The target is the molybdopterin synthase sulfur carrier subunit from Gammaproteobacteria: MITVLFFAQTRELVGTDQVQVESRFTTVDALREHLAAQEGKWSLALEAGKLLAAVNQAIVPLDTKLNDGDEVAFFPPVTGG

The starting binder is an antibody Fv: VH: QVQLQESGPGLVKPSETLSLTCTVSGFSIRFSLWQWVRQAPGKGLEWLGVILVPAGPHYNTPFTSRLTISVDTSKNQFSLKLSSVTAADTAVYYCARSTYDGIAHWGQGTLVTVSS VL: EIVLTQSPDFQSVTPKEKVTITCRASQSVGSDLHWYQQKPDQSPKLLIKHASTLESGIPSRFSGSGSGTDFTLTINSLEAEDAATYYCQQAYDLPVTFGQGTKLEIK

The site includes a hydrophobic patch around the target's Phe7 and Phe75, a helix bearing Arg11 and Glu12, and the tail from Pro76 to Gly81. Binder residues are marked VH or VL, and unmarked ones are the target's. Numbering is sequential along each chain and follows no antibody scheme. The structures and binding effects, however plausible, are computed rather than measured.

In the starting design, VH Ala55 rests on Phe75, and VH Arg97 forms a salt bridge with Glu12 while lying near Arg11. Does swapping VH Ala55 to Met and VH Arg97 to Tyr improve binding?

No, predicted binding gets worse. The mutant cannot be placed reliably on the target. Losing the salt bridge or crowding Phe75 could be responsible.

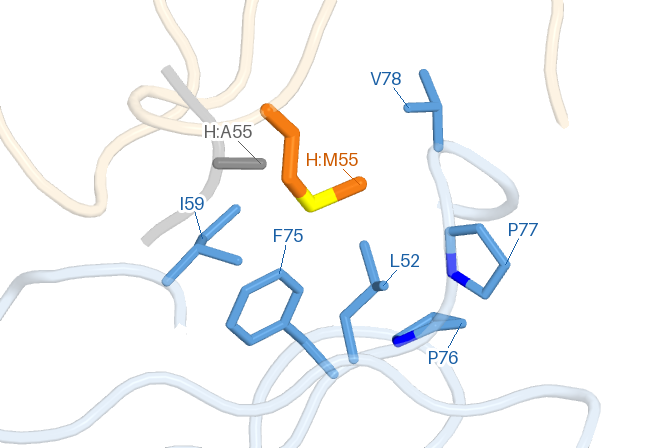
VH Ala55 to Met near target Ile59, Phe75 and Pro76, with the old side chain gray, the new one orange and target residues blue. Each close-up shows one of several predicted models, with close polar atoms joined by dashes; the text counts only contacts that most of the models share.

VH Ser32 has no consistent contact with the target. Briefly, what does VH Ser32 to Glu do to binding?

It impairs it, by prediction. The binding geometry is uncertain, so contacts offer no explanation.

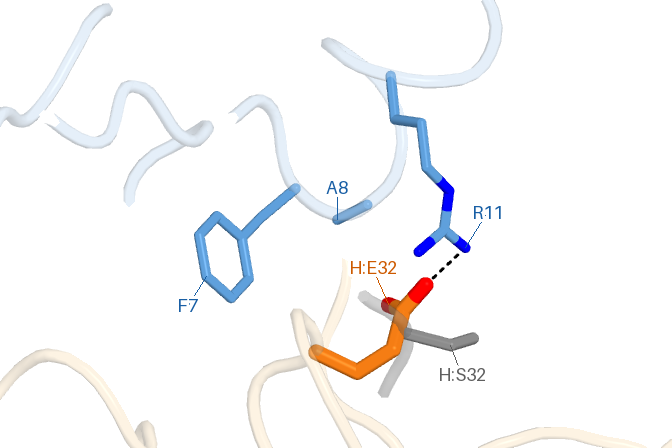
VH Ser32 to Glu, with target Phe7, Ala8 and Arg11.

VH Arg30 grazes Leu5, Phe7 and Glu71. Is the VH Arg30 to Thr mutant better, worse or tied?

Worse, as computed, with no dependable placement. Arginine may offer an attraction to Glu71 that short, neutral threonine lacks.

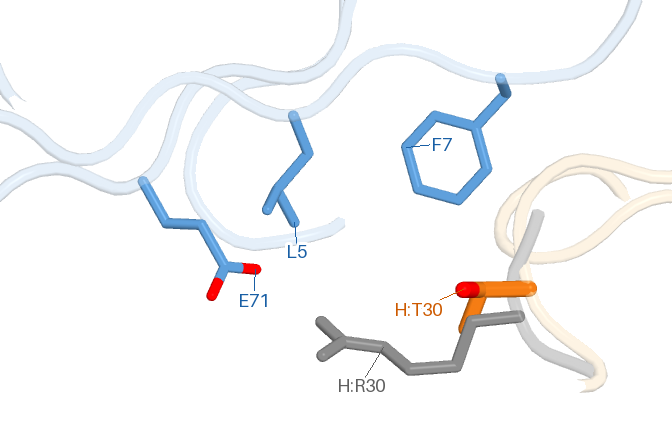
VH Arg30 to Thr, laid onto the earlier pose beside target Leu5, Phe7 and Glu71.

Consider VH Gly102 to Pro with VL Ala91 to Met. The glycine hydrogen-bonds to Gly81, backbone to backbone, and the alanine sits against that same residue. Does the pair raise, lower or preserve binding?

It lowers predicted binding and leaves the pose in doubt. Proline has no backbone NH to donate and methionine needs more room, so either might dislodge the tail.

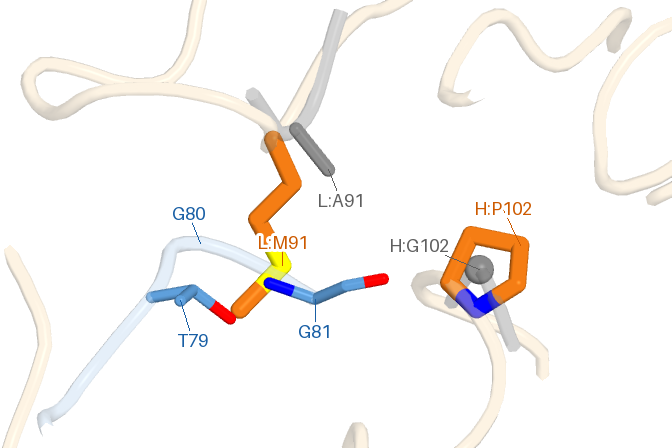
VH Gly102 to Pro and VL Ala91 to Met, laid onto the earlier pose beside target Thr79, Gly80 and Gly81.

VH Phe31 lies against Leu5, Phe7, Arg11 and Asp17 and shares a backbone hydrogen bond with Ala8, while VL Tyr92 makes no lasting contact. With VH Phe31 to Tyr and VL Tyr92 to Phe, is binding tightened or loosened?

Loosened, by the look of the prediction. No clear pose emerges. An added hydroxyl may fit poorly at VH 31, though the swaps cannot be judged separately.

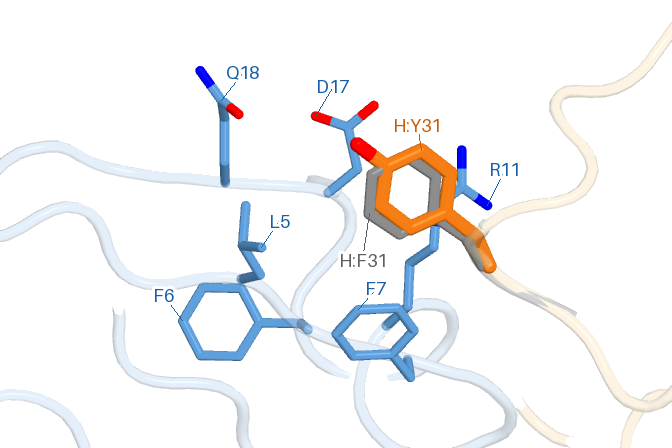
VH Phe31 to Tyr among target Leu5, Phe7, Arg11 and Asp17.

Does VH Arg30 to Phe, replacing the side chain that skims Leu5, Phe7 and Glu71, improve binding?

No, it is predicted to bind worse, and its contacts are uncertain. A large aromatic and a small polar residue both fall short here, suggesting that arginine's charge or flexible reach matters.

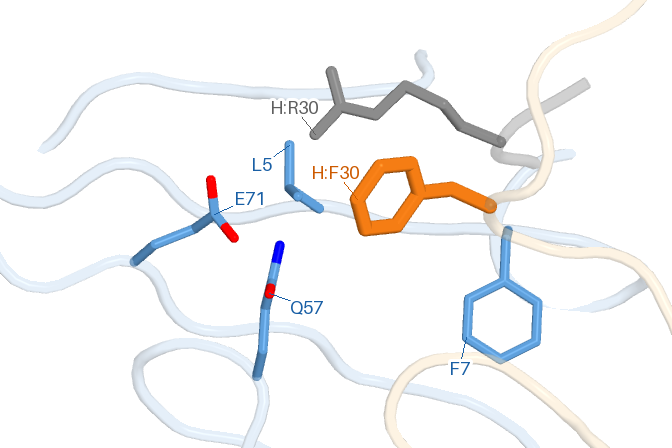
VH Arg30 to Phe, with target Leu5, Phe7, Gln57 and Glu71.

VH Leu52 touches Ala8, Phe75 and Val78. Is VH Leu52 to Ile, combined with VH Arg30 to Phe near Glu71, better, worse or a tie?

Worse in the predictions, again without a trustworthy pose. The phenylalanine is already unfavorable alone, so isoleucine's share is unknown.

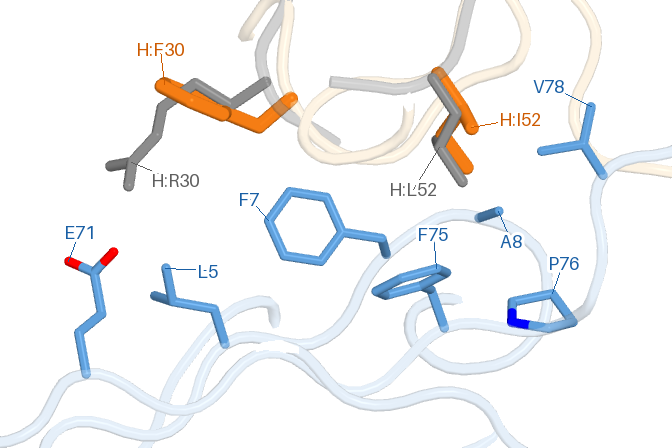
VH Leu52 to Ile and VH Arg30 to Phe, laid onto the earlier pose near target Phe7, Glu71, Phe75 and Val78.

Consider VH Phe31 to Ile with VH Pro54 to Leu. Both old residues meet Phe7, and the proline also meets Phe75. Is binding raised, lowered or preserved?

Lowered, as modelled, with the placement unresolved. The patch may prefer a flat ring at VH 31, or the neighboring loop may need proline's rigidity.

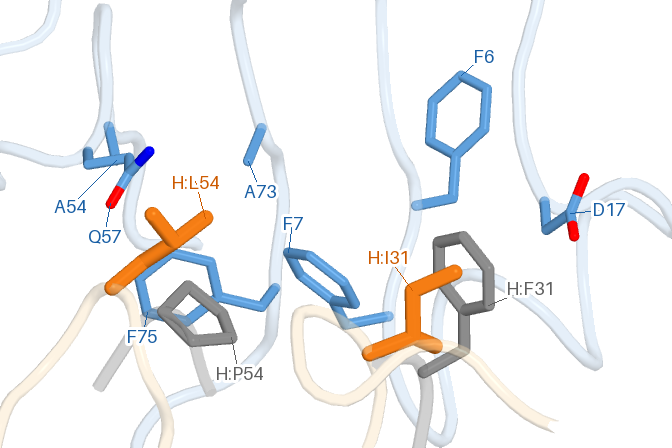
VH Phe31 to Ile and VH Pro54 to Leu, with target Phe7, Asp17, Gln57 and Phe75.

VH Pro54 covers Phe7 and Phe75, while VH Asp101 just brushes Gly81. With VH Pro54 to Tyr and VH Asp101 to Ser, is binding tightened or loosened?

Seemingly neither, by prediction, so the starting design remains the current lead. The mutant binds in a different modelled pose, with the tyrosine on Pro61 and the serine making no regular contact. The tie therefore says little about tyrosine's fit in the original spot.

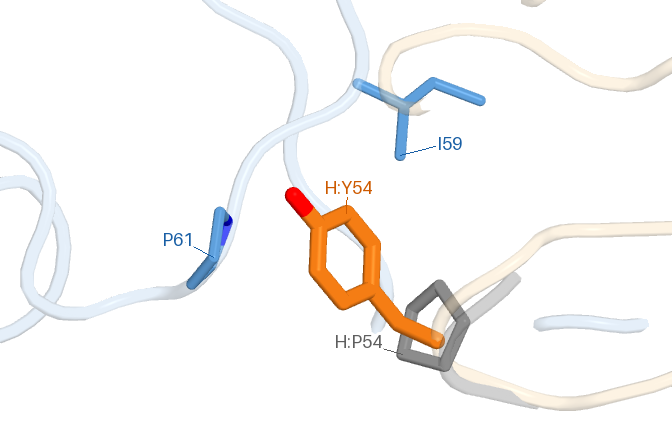
VH Pro54 to Tyr beside target Ile59 and Pro61, with the old binder laid onto the new pose.

VH Leu33 only skims Val78 and Thr79, and VH Thr99 grazes Gln9. Does swapping VH Leu33 to Tyr and VH Thr99 to Ala improve binding?

Yes, predicted binding improves, and this mutant becomes the current lead. The tyrosine lies against Ala8, Pro77 and Val78 and hydrogen-bonds to the backbone of Pro76 and Val78. A ring with a hydroxyl plausibly suits a tail offering both nonpolar surface and exposed backbone, although neither swap is tested alone.

The pose also shifts. VL Ala91 gains a backbone hydrogen bond with Gly80, and VL Tyr92 meets Gly81. Meanwhile VH Gln35 loses its bond to Gly80, VH Phe31 leaves Leu5, and VH Leu52 leaves Ala8.

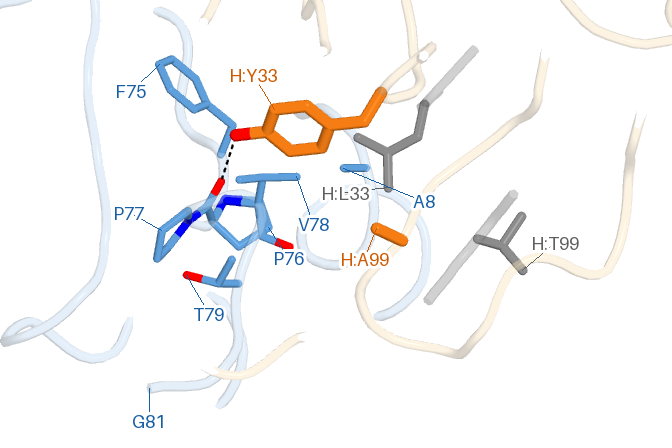
VH Leu33 to Tyr and VH Thr99 to Ala, with target Ala8, Pro76, Pro77 and Val78.

VH Leu52 now rests on Phe7 and Phe75, and VH Ala99 has no stable contact. Is VH Leu52 to Ile with VH Ala99 to Thr better, worse or tied?

Far worse, as computed. Isoleucine reaches the same rings and threonine gains no steady partner, so the contacts do not explain the drop.

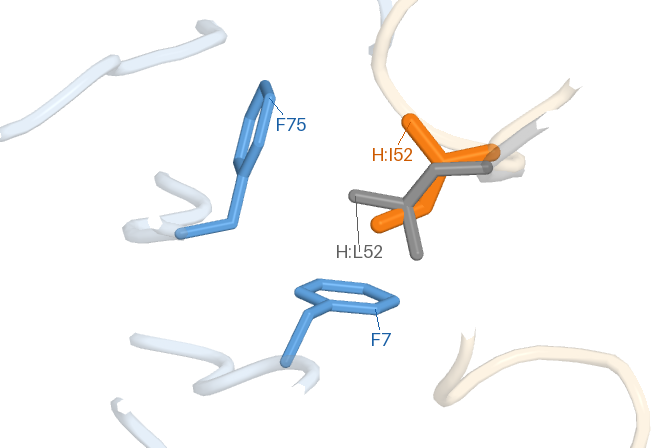
VH Leu52 to Ile beside target Phe7 and Phe75.

Consider VH Pro54 to Leu with VL Tyr92 to Trp. The proline touches Phe7, Ala73 and Phe75, while the tyrosine touches Gly81 and bonds through its backbone to Thr79 and Gly81. Does binding rise, fall or hold?

It is predicted to fall. Leucine keeps Phe75 but trades Phe7 and Ala73 for the target's Ala54 and Gln57, and VH Leu52 also loses Phe7. Tryptophan keeps the Gly81 contacts but drops the Thr79 bond. Either set of losses could matter.

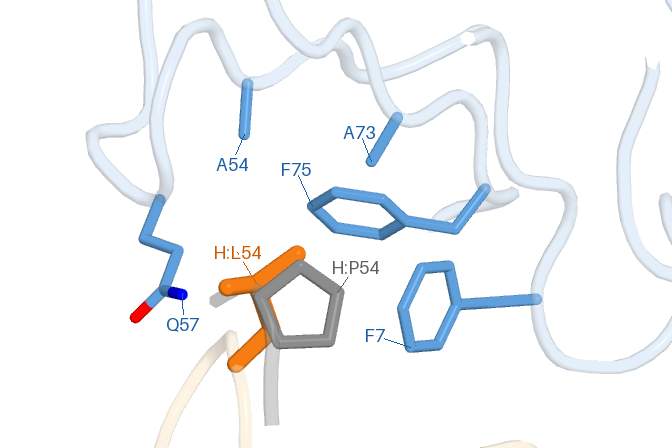
VH Pro54 to Leu among target Phe7, Ala54, Gln57, Ala73 and Phe75.

VH Ser32 still lacks a regular partner in the current lead. With VH Ser32 to Glu, is binding tightened or loosened?

Tightened, by the look of the prediction, and the swap is carried forward. Glutamate reaches Ala8, despite the like charge of Glu12 nearby. Since the same swap hurts the starting design, its benefit probably depends on the shifted pose.

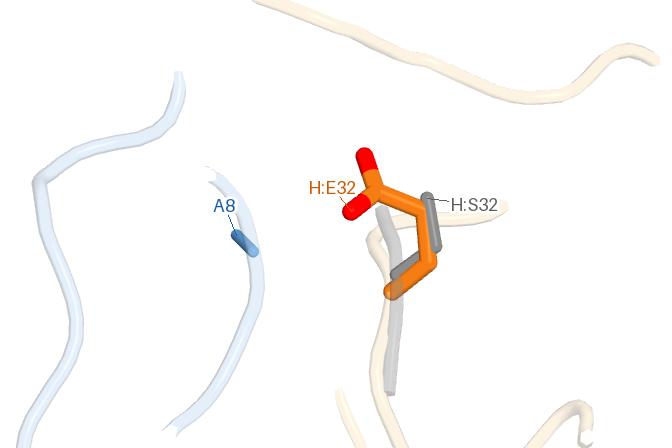
VH Ser32 to Glu beside target Ala8.

Does VH Leu52 to Met, at the contact with Phe7 and Phe75, improve binding?

No, it is predicted to be roughly neutral, and leucine stays. Methionine meets both rings, presumably because it is similarly hydrophobic and flexible enough to fit.

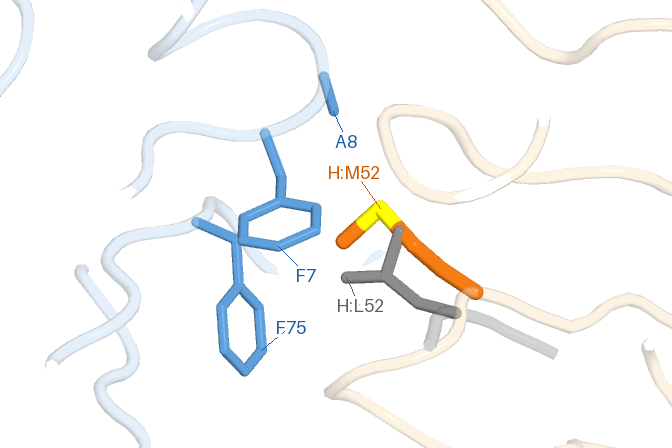
VH Leu52 to Met, with target Phe7, Ala8 and Phe75.

VH Glu32 touches Ala8 near Glu12, and VH Leu52 sits on Phe7 and Phe75. Briefly, what do VH Glu32 to Asn and VH Leu52 to Ile do to binding?

They impair it severely in the predictions. Both new residues keep the packing partners, while VH Asp101 now lies near Glu12, a possible repulsion. Isoleucine is common to both large drops, so its branching near the backbone may fit badly, but no mutant isolates it.

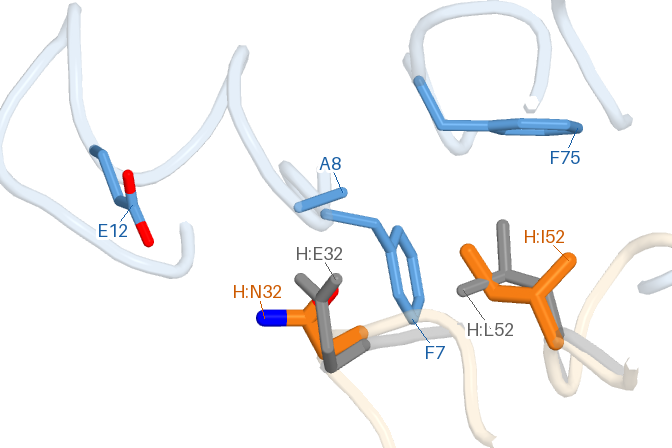
VH Glu32 to Asn and VH Leu52 to Ile, with target Phe7, Ala8, Glu12 and Phe75.

VH Ala99 makes no consistent contact, and VL Asp32 lightly brushes Gly80 and Gly81. Is VH Ala99 to Thr with VL Asp32 to Tyr better, worse or a tie?

Better, as predicted, and both swaps are kept. The tyrosine settles on Gly80, the threonine grazes Gln9 and Val78, and VH Tyr100 gains Val78. VH Glu32 loses Ala8, and VH Tyr33 loses its hydrogen bond to Val78. Glycine leaves the backbone open to a flat ring, and removing an acid near the target's C terminus may help, but the gain belongs to the pair.

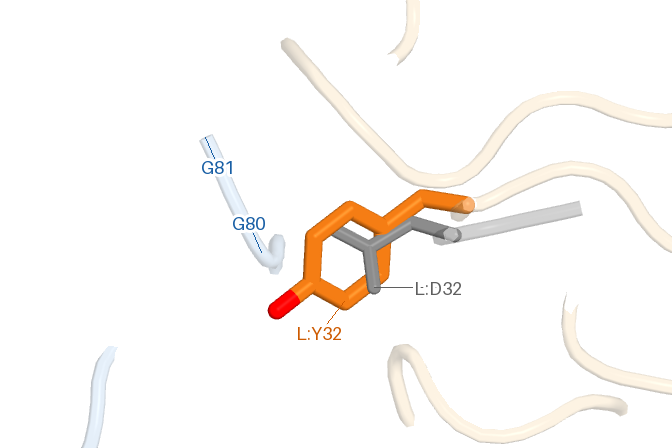
VL Asp32 to Tyr beside target Gly80 and Gly81.

Which design is best overall?

This last mutant, which is predicted to bind far better than the start. It carries VH Ser32 to Glu, VH Leu33 to Tyr and VL Asp32 to Tyr, with VH Thr99 restored: VH: QVQLQESGPGLVKPSETLSLTCTVSGFSIRFEYWQWVRQAPGKGLEWLGVILVPAGPHYNTPFTSRLTISVDTSKNQFSLKLSSVTAADTAVYYCARSTYDGIAHWGQGTLVTVSS VL: EIVLTQSPDFQSVTPKEKVTITCRASQSVGSYLHWYQQKPDQSPKLLIKHASTLESGIPSRFSGSGSGTDFTLTINSLEAEDAATYYCQQAYDLPVTFGQGTKLEIK

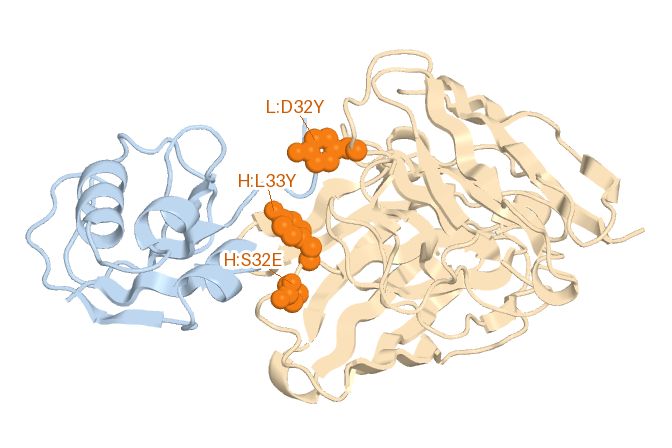
The final complex, with the target pale blue, the binder pale orange and side chains that differ from the start as orange spheres.

What does this target want from a binder?

The predictions favor aromatic side chains along the tail: VH Tyr33, VH Tyr100, VL Tyr32 and VL Tyr92, supported by VL Leu94 and by backbone hydrogen bonds to Gly80 and Gly81. Around Phe7 and Phe75, they favor hydrophobic cover from VH Phe31, leucine or methionine at VH 52, and compact VH Pro54 and VH Ala55. VH Glu32, which forms a salt bridge with Arg11 in the final model, helps only after the pose shifts.

They argue against replacing VH Arg30 with threonine or phenylalanine, at least in the starting pose. With less certainty, because the swaps come in pairs, they also disfavor isoleucine at VH 52, leucine at VH 54, replacing VH Phe31, and putting proline at VH 102 or methionine at VL 91 beside the tip of the tail.